Substitutions in a minibinder against an AraC/XylS-type helix-turn-helix protein

Target, an HTH AraC/XylS-type domain-containing protein from Bacteroidales (possibly one domain of it): MNRNLRCVIKRVLYLSGLFEKDPVLKFVKLSDSLLVGGKRAEELLLTKRLYLDPCLTVTKLAKEAATNRTYLSNYINSEKGCNFRQYVNLLRAAQALKLIESEKMETLSDVAIQSGFSNLRSLNRAFIAVYGKLPSQVRREYLRDKHS

Starting binder, 93 residues: EKVELDEGTIIYPSPDEHSASKNPFGIAIITLKLADGKTIDAFMFPPKIEKDEDGKERLRVPYLTLDGSIHFNAYFLKEDKDGNLVFRVKRLN

Backbone model:
Amino acid sequence: MNRNLRCVIKRVLYLSGLFEKDPVLKFVKLSDSLLVGGKRAEELLLTKRLYLDPCLTVTKLAKEAATNRTYLSNYINSEKGCNFRQYVNLLRAAQALKLIESEKMETLSDVAIQSGFSNLRSLNRAFIAVYGKLPSQVRREYLRDKHS
Amino acid sequence: EKVELDEGTIIYPSPDEHSASKNPFGIAIITLKLADGKTIDAFMFPPKIEKDEDGKERLRVPYLTLDGSIHFNAYFLKEDKDGNLVFRVKRLN
Repeated sequence: MNRNLRCVIKRVLYLSGLFEKDPVLKFVKLSDSLLVGGKRAEELLLTKRLYLDPCLTVTKLAKEAATNRTYLSNYINSEKGCNFRQYVNLLRAAQALKLIESEKMETLSDVAIQSGFSNLRSLNRAFIAVYGKLPSQVRREYLRDKHS
Repeated sequence: EKVELDEGTIIYPSPDEHSASKNPFGIAIITLKLADGKTIDAFMFPPKIEKDEDGKERLRVPYLTLDGSIHFNAYFLKEDKDGNLVFRVKRLN
């Protein structure tokens, strides 16, 4: 293993604010078959925007990608550092941010539904988890900065 | 904001932007500088050391822009004369 690359990882983590608090980094080598199935599933998730379906499950995505739930879960954990539900909610939150910045939605409840959340409460929880702010705060700040 | 992040773009992770939000998922938000001085904010997923096609080790960092529009990998190239870490973008979408 190249010692220089390990030092680079530490610097990247330091720049992100994670260095002093991170647990031991574990480099997980996935088999070629796990990587192919997981990449296919993620490609489908992103290109077909399956995260916009509030009923999406890891089982449904695994079936569509011709892989199994365990393989897909392991891929997401290794690649994204979170579980499937957390990753899907991150993608939904990113979509909601895009909708807020487009200014085409009248209410945050509409933003929630159009982003794949079941309701505004779920959108609010995801925004706190992902951005540390409520979507109403983000919208207010966006509009203020635009009109300054 | 419209972000131009073409295949092969050079990026530099920056300490100048506070990644202040502590994500309970452990996924950081980091500022990336482009060669022209523009910046983008992105979710940074766990870095990987892996083997390339020739069996040589490489460092890959998966990213997603904050608005979800660009998914990409960044591959470590070098540390430049000023001590900046230099990465090359490979888009996934």

The site is mostly helical and largely hydrophobic. The binder's strands and loops cover the target's N-terminal stretch from Leu5 to Leu18, a region around Lys80, Tyr87 and Leu90, and a patch at Ala129, Val130 and Tyr131. Target Arg11 and Glu79 form salt bridges with binder Glu79 and Arg60, respectively. All structures and outcomes here are computed, and none has been tested by experiment.

Trial 1. Pro62Ser gives a predicted gain over the starting design. In binder strand 6, the proline only grazes target Glu79, and the serine makes no lasting contact. Elsewhere, binder Lys48 adds a hydrogen bond to target Ser78, and binder Asp67 settles against target Leu97. The benefit is probably indirect: proline lacks a backbone NH and fits poorly in many strands, so serine may let this one relax. This design becomes the running best.

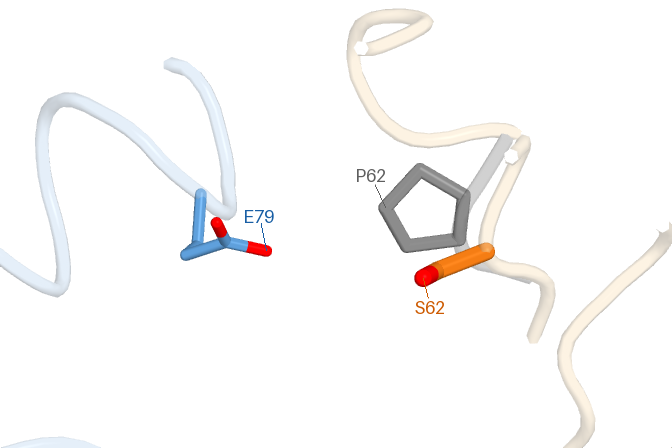
Pro62Ser beside target Glu79, with the old side chain in gray, the new one in orange and target residues in blue. These views use one predicted model apiece and draw its polar contacts as dashes; only those that persist from model to model count as bonds in the text.

Trial 2. Glu57Ala/Phe76Leu leaves predicted affinity about the same. In strand 6, Glu57 brushes target Asn2 and Leu5, and alanine brushes only Leu5. In strand 7, leucine keeps the phenylalanine's contact with target Val8 but does not reach Leu5. Binder Pro13 and His18 also lose their contacts with target Leu15. These contacts appear dispensable, and the pair is not kept.

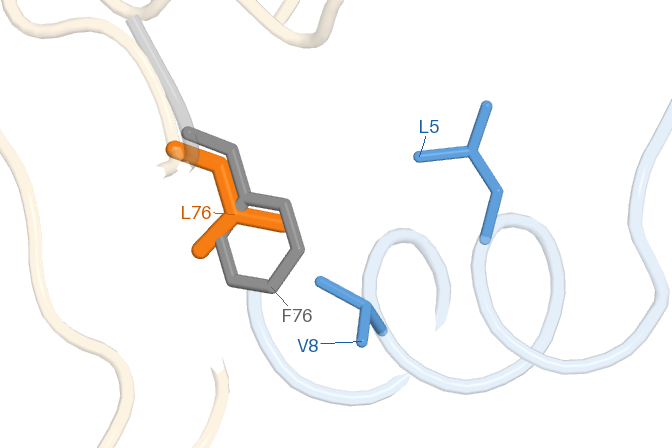
Phe76Leu with target Leu5 and Val8.

Trial 3. Glu17Lys makes no appreciable difference to the prediction. Neither side chain at this loop position holds a contact with the target, which probably explains why reversing the charge matters so little. Binder His18 leaves target Leu15 and binder His71 leaves target Leu46, at no evident cost. Glu17 stays.

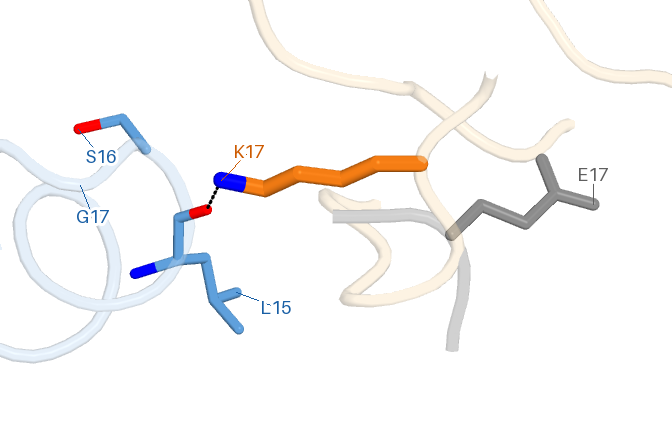
Glu17Lys near target Leu15, Ser16 and Gly17.

Trial 4. With Asp54Lys/Lys90Glu, predicted affinity holds level. Position 54, in a loop, and position 90, in strand 8, engage the target neither before nor after the charge reversals. At target Leu15, binder Pro15 gains contact while His18 loses it. The running best is unchanged.

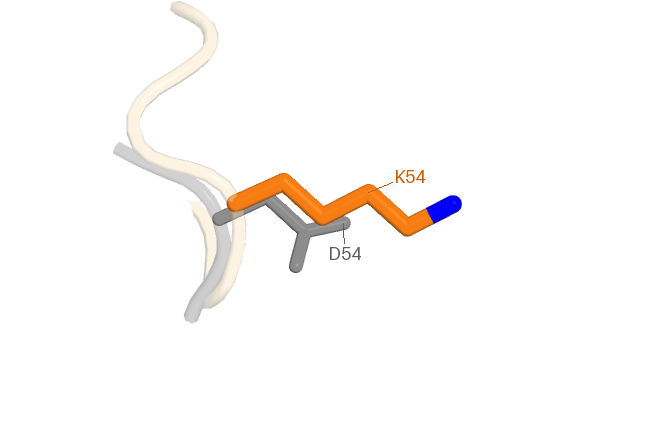
Asp54Lys, with no target residue close enough to be drawn.

Trial 5. Phe45Leu causes a large predicted loss. From a binder loop, Phe45 rests against target Lys80 and Tyr87, where its ring can meet both the lysine's aliphatic stem and another aromatic ring. With leucine, the binder cannot be placed reliably on the target. Hydrophobicity alone seems insufficient here, and Phe45 stays.

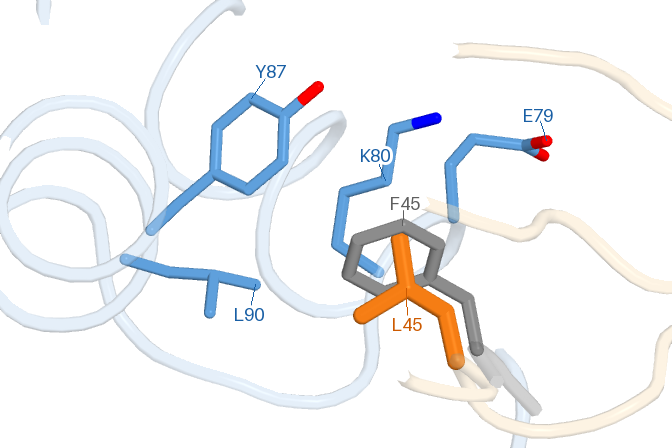
Phe45Leu with target Glu79, Lys80, Tyr87 and Leu90.

Trial 6. Phe45Asn also makes predicted affinity fall steeply. No trustworthy bound arrangement emerges, so there are no new contacts to read. A small polar amide is presumably a poor replacement for the broad nonpolar face that lies against target Lys80 and Tyr87. The substitution is dropped.

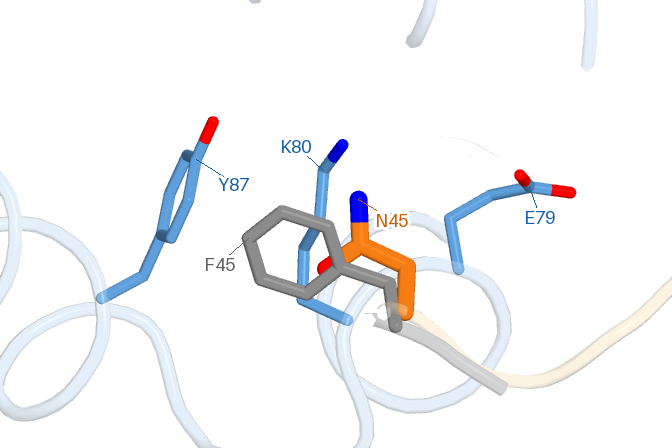
Phe45Asn with target Glu79, Lys80 and Tyr87.

Trial 7. Phe45Trp brings a large predicted loss. Tryptophan retains target Lys80 and Tyr87 and also reaches Leu90, while binder Ala28 comes off target Ser16 and binder His18 off target Leu15. These changes do not readily account for so large a drop. Taken with leucine and asparagine, the result suggests a need for phenylalanine's particular size and shape, so it is retained.

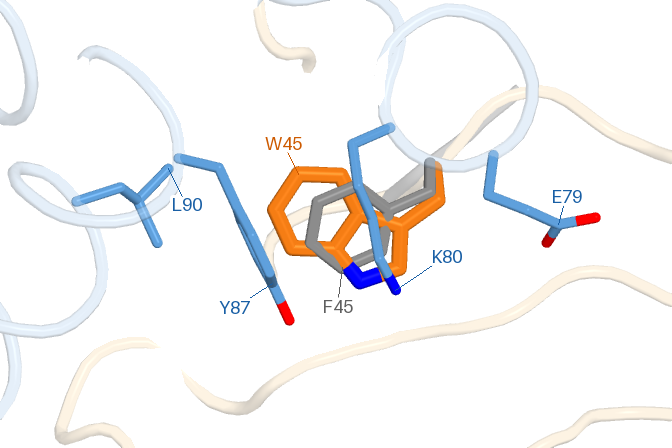
Phe45Trp with target Glu79, Lys80, Tyr87 and Leu90.

Trial 8. Predicted affinity falls with Lys22Pro/Leu64Ala. In strand 2, proline meets target Leu18, where lysine had no stable contact, and binder Pro15 gains target Leu15. In strand 6, alanine gives up the leucine's light touch on target Leu90 and Leu91. Either the shortened side chain or a proline constraining the strand could be responsible. Neither is carried forward.

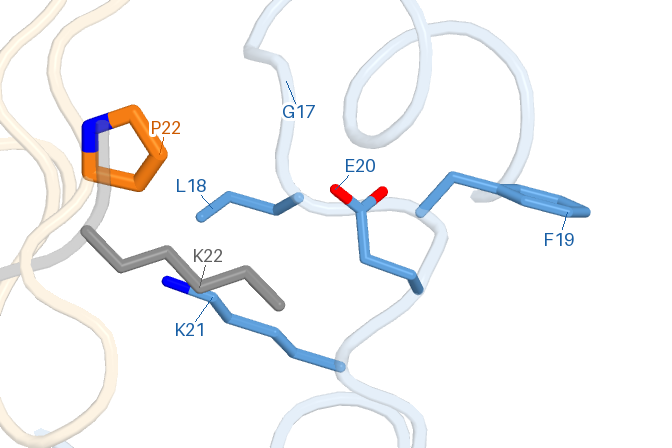
Lys22Pro beside target Gly17, Leu18, Phe19, Glu20 and Lys21.

Trial 9. Gly26Asp/Ala28Leu/Pro47Val/Leu66Val is a predicted loss. In strand 3, Asp26 loses the glycine's faint contact with target Leu18 and Lys21, while Leu28 covers target Ser16 and Leu18 as alanine did. In the loops, Val47 keeps target Ile9 but loses Leu13, and Val66 adds target Leu97 while preserving the backbone hydrogen bond to Tyr131. Binder Ile30, Met44 and Leu85 lose target Leu15, Val12 and Val8, respectively. Looser packing along the target's N-terminal helix is a plausible cause, though no single substitution can be blamed. The set is discarded.

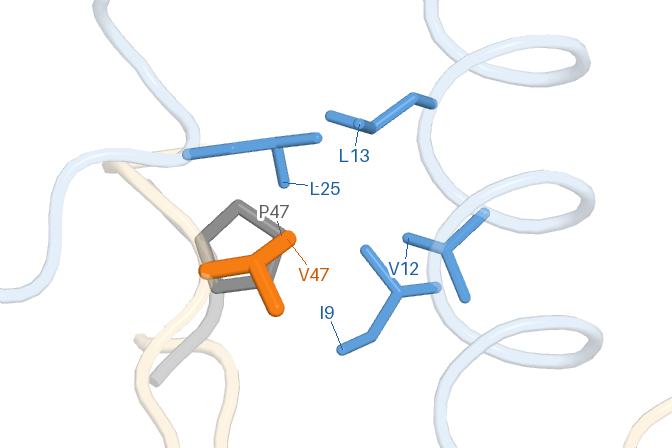
Pro47Val with target Ile9, Val12, Leu13 and Leu25.

Trial 10. Leu66Tyr lowers predicted affinity. The backbone hydrogen bond to target Tyr131 survives, and the ring adds packing against Leu97 and Tyr131. Binder Phe45 and Leu64 gain target Leu90, but binder Ile27 loses it, Asp67 loses target Leu97, and His18 loses its hydrogen bond to target Leu15. The bulky ring may displace its neighbours more than it adds useful surface. Leu66 remains.

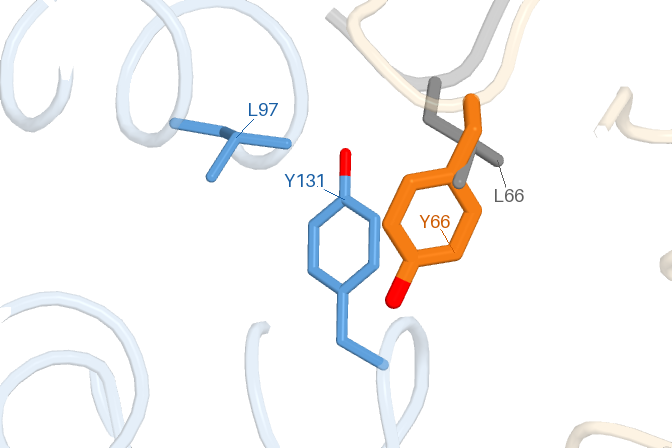
Leu66Tyr with target Leu97 and Tyr131.

Trial 11. Glu1Tyr/Phe45Ile produces a large predicted loss. The binder's terminal Glu1 only skims target Tyr142, whereas Phe45 sits against target Lys80 and Tyr87. The double variant has no dependable bound structure. Given the other results at position 45, the branched isoleucine is the likelier cause, although it is not tested alone. Both substitutions are dropped.

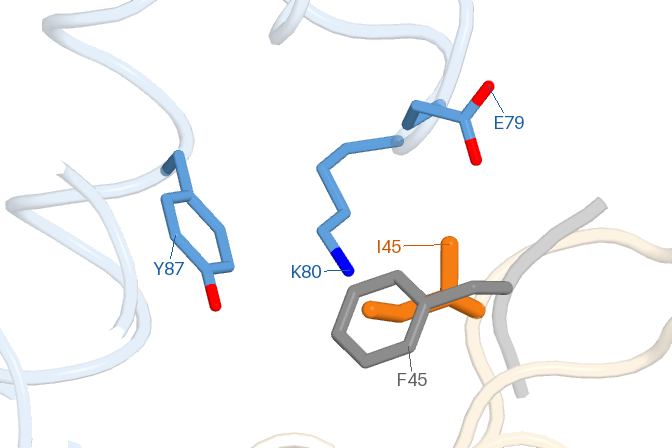
Phe45Ile with target Glu79, Lys80 and Tyr87.

Trial 12. Predicted affinity rises with Met44Gln/Leu64Met. In strand 4, glutamine trades the methionine's packing on target Val12 and Ser16 for a hydrogen bond to Ser16. In strand 6, the longer, flexible Met64 lies against target Leu90 and Leu91, which leucine scarcely reached. Binder Phe45 gains target Leu90 as Ile27 loses it, and binder His18 leaves target Leu15. An amide suits a serine and methionine suits a leucine patch, so either or both may contribute. This is the new running best.

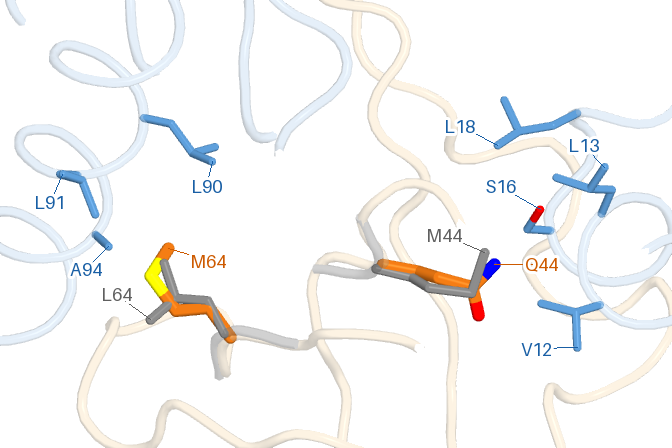
Met44Gln and Leu64Met with target Val12, Leu13, Ser16, Leu18, Leu90, Leu91 and Ala94.

Trial 13. Phe76Tyr leaves the prediction essentially flat. In the running best, Phe76 contacts only target Val8. Tyrosine also reaches Leu5, and binder Glu57 picks up target Met1. As in trial 2, contact with Leu5 from this position seems to matter little. Phe76 is kept.

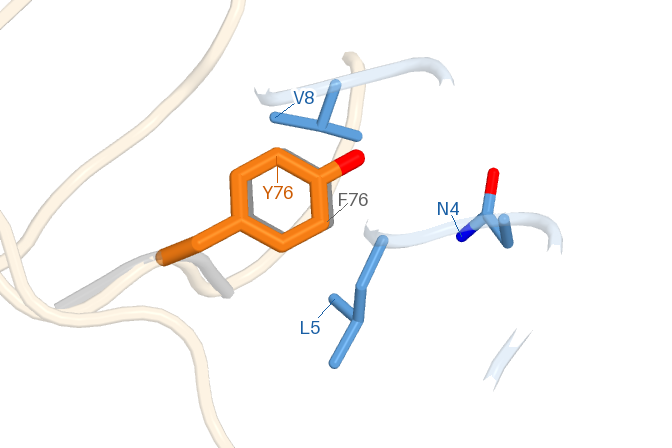
Phe76Tyr with target Asn4, Leu5 and Val8.

Trial 14. Pro15Ala/Asp16Pro/Ile30Gln/Leu66Val yields no clear change in predicted affinity. In a binder loop, Ala15 has a weaker hold on target Leu15 than proline had, and Pro16 just touches it where aspartate did not. In strand 3, Gln30 gives up target Leu15 but stays against Ser16 and hydrogen bonds to its backbone. Val66 again adds target Leu97 and keeps the bond to Tyr131. Small gains and losses may cancel, and none of these substitutions is adopted.

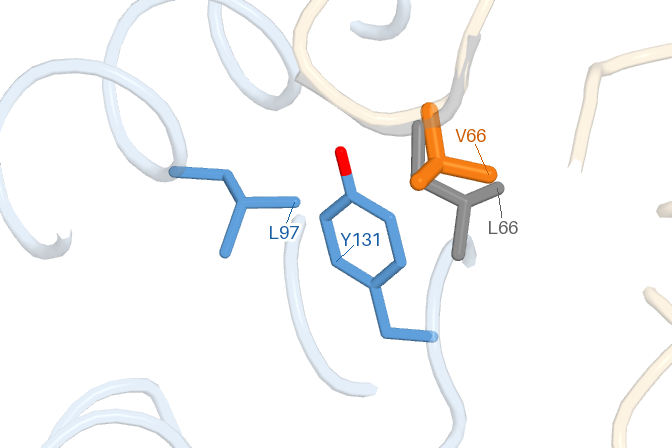
Leu66Val with target Leu97 and Tyr131.

Trial 15. Lys22Leu/Pro24Ala/Ala28Pro/Val61Ile gives a predicted gain. Leu22 and Pro28 both pack against target Leu18; lysine had no lasting contact, and alanine lay on target Ser16. In the loop, Ala24 stays against target Ala129 and adds a backbone-to-backbone hydrogen bond, plausibly through the NH that proline lacks. In strand 6, Ile61 reaches target Val12, which valine did not. Binder Asn23 also bonds to the backbone of target Val130 and Phe25 gains target Asn89, while Ile30 loses target Leu15. Better nonpolar coverage and backbone pairing may both help, but their shares cannot be separated. All are carried forward.

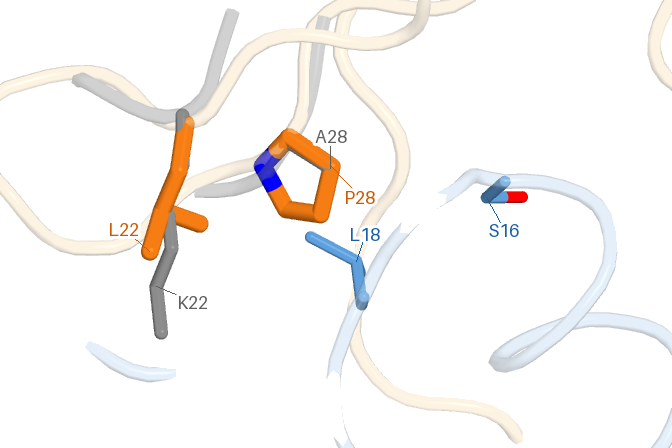
Ala28Pro and Lys22Leu with target Ser16 and Leu18.

The overall best is the trial 15 design, Lys22Leu/Pro24Ala/Ala28Pro/Met44Gln/Val61Ile/Pro62Ser/Leu64Met. It shows a large predicted gain over the start, and its interface is modelled with confidence.

Final binder: EKVELDEGTIIYPSPDEHSASLNAFGIPIITLKLADGKTIDAFQFPPKIEKDEDGKERLRISYMTLDGSIHFNAYFLKEDKDGNLVFRVKRLN

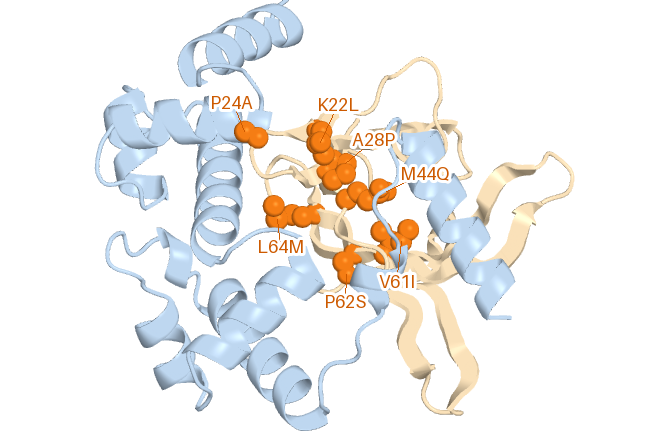
The whole final complex, with the target in pale blue, the binder in pale orange and side chains that differ from the start as orange spheres.

For this target, the predictions most clearly favor phenylalanine at binder position 45, beside target Lys80 and Leu90. Around it they favor, in combination, nonpolar side chains that reach the target's hydrophobic patches: Met64 on Leu90 and Leu91, Ile61 on Val12, and Leu22 and Pro28 on Leu18. The favored polar features are binder Gln44 facing target Ser16 and a free backbone NH at position 24 near target Ala129, while serine is preferred to proline at binder position 62.

The best model also retains packing from binder Phe25, Phe43, Pro47, Ile49 and Leu59, hydrogen bonds from binder Lys48 to target Ser78, and the salt bridges to target Arg11 and Glu79, although none of these is tested alone. The predictions argue against replacing binder Phe45, even with a larger ring, and against tyrosine at position 66. They show no benefit from the charge reversals away from the interface, and an added contact does not by itself mean higher predicted affinity.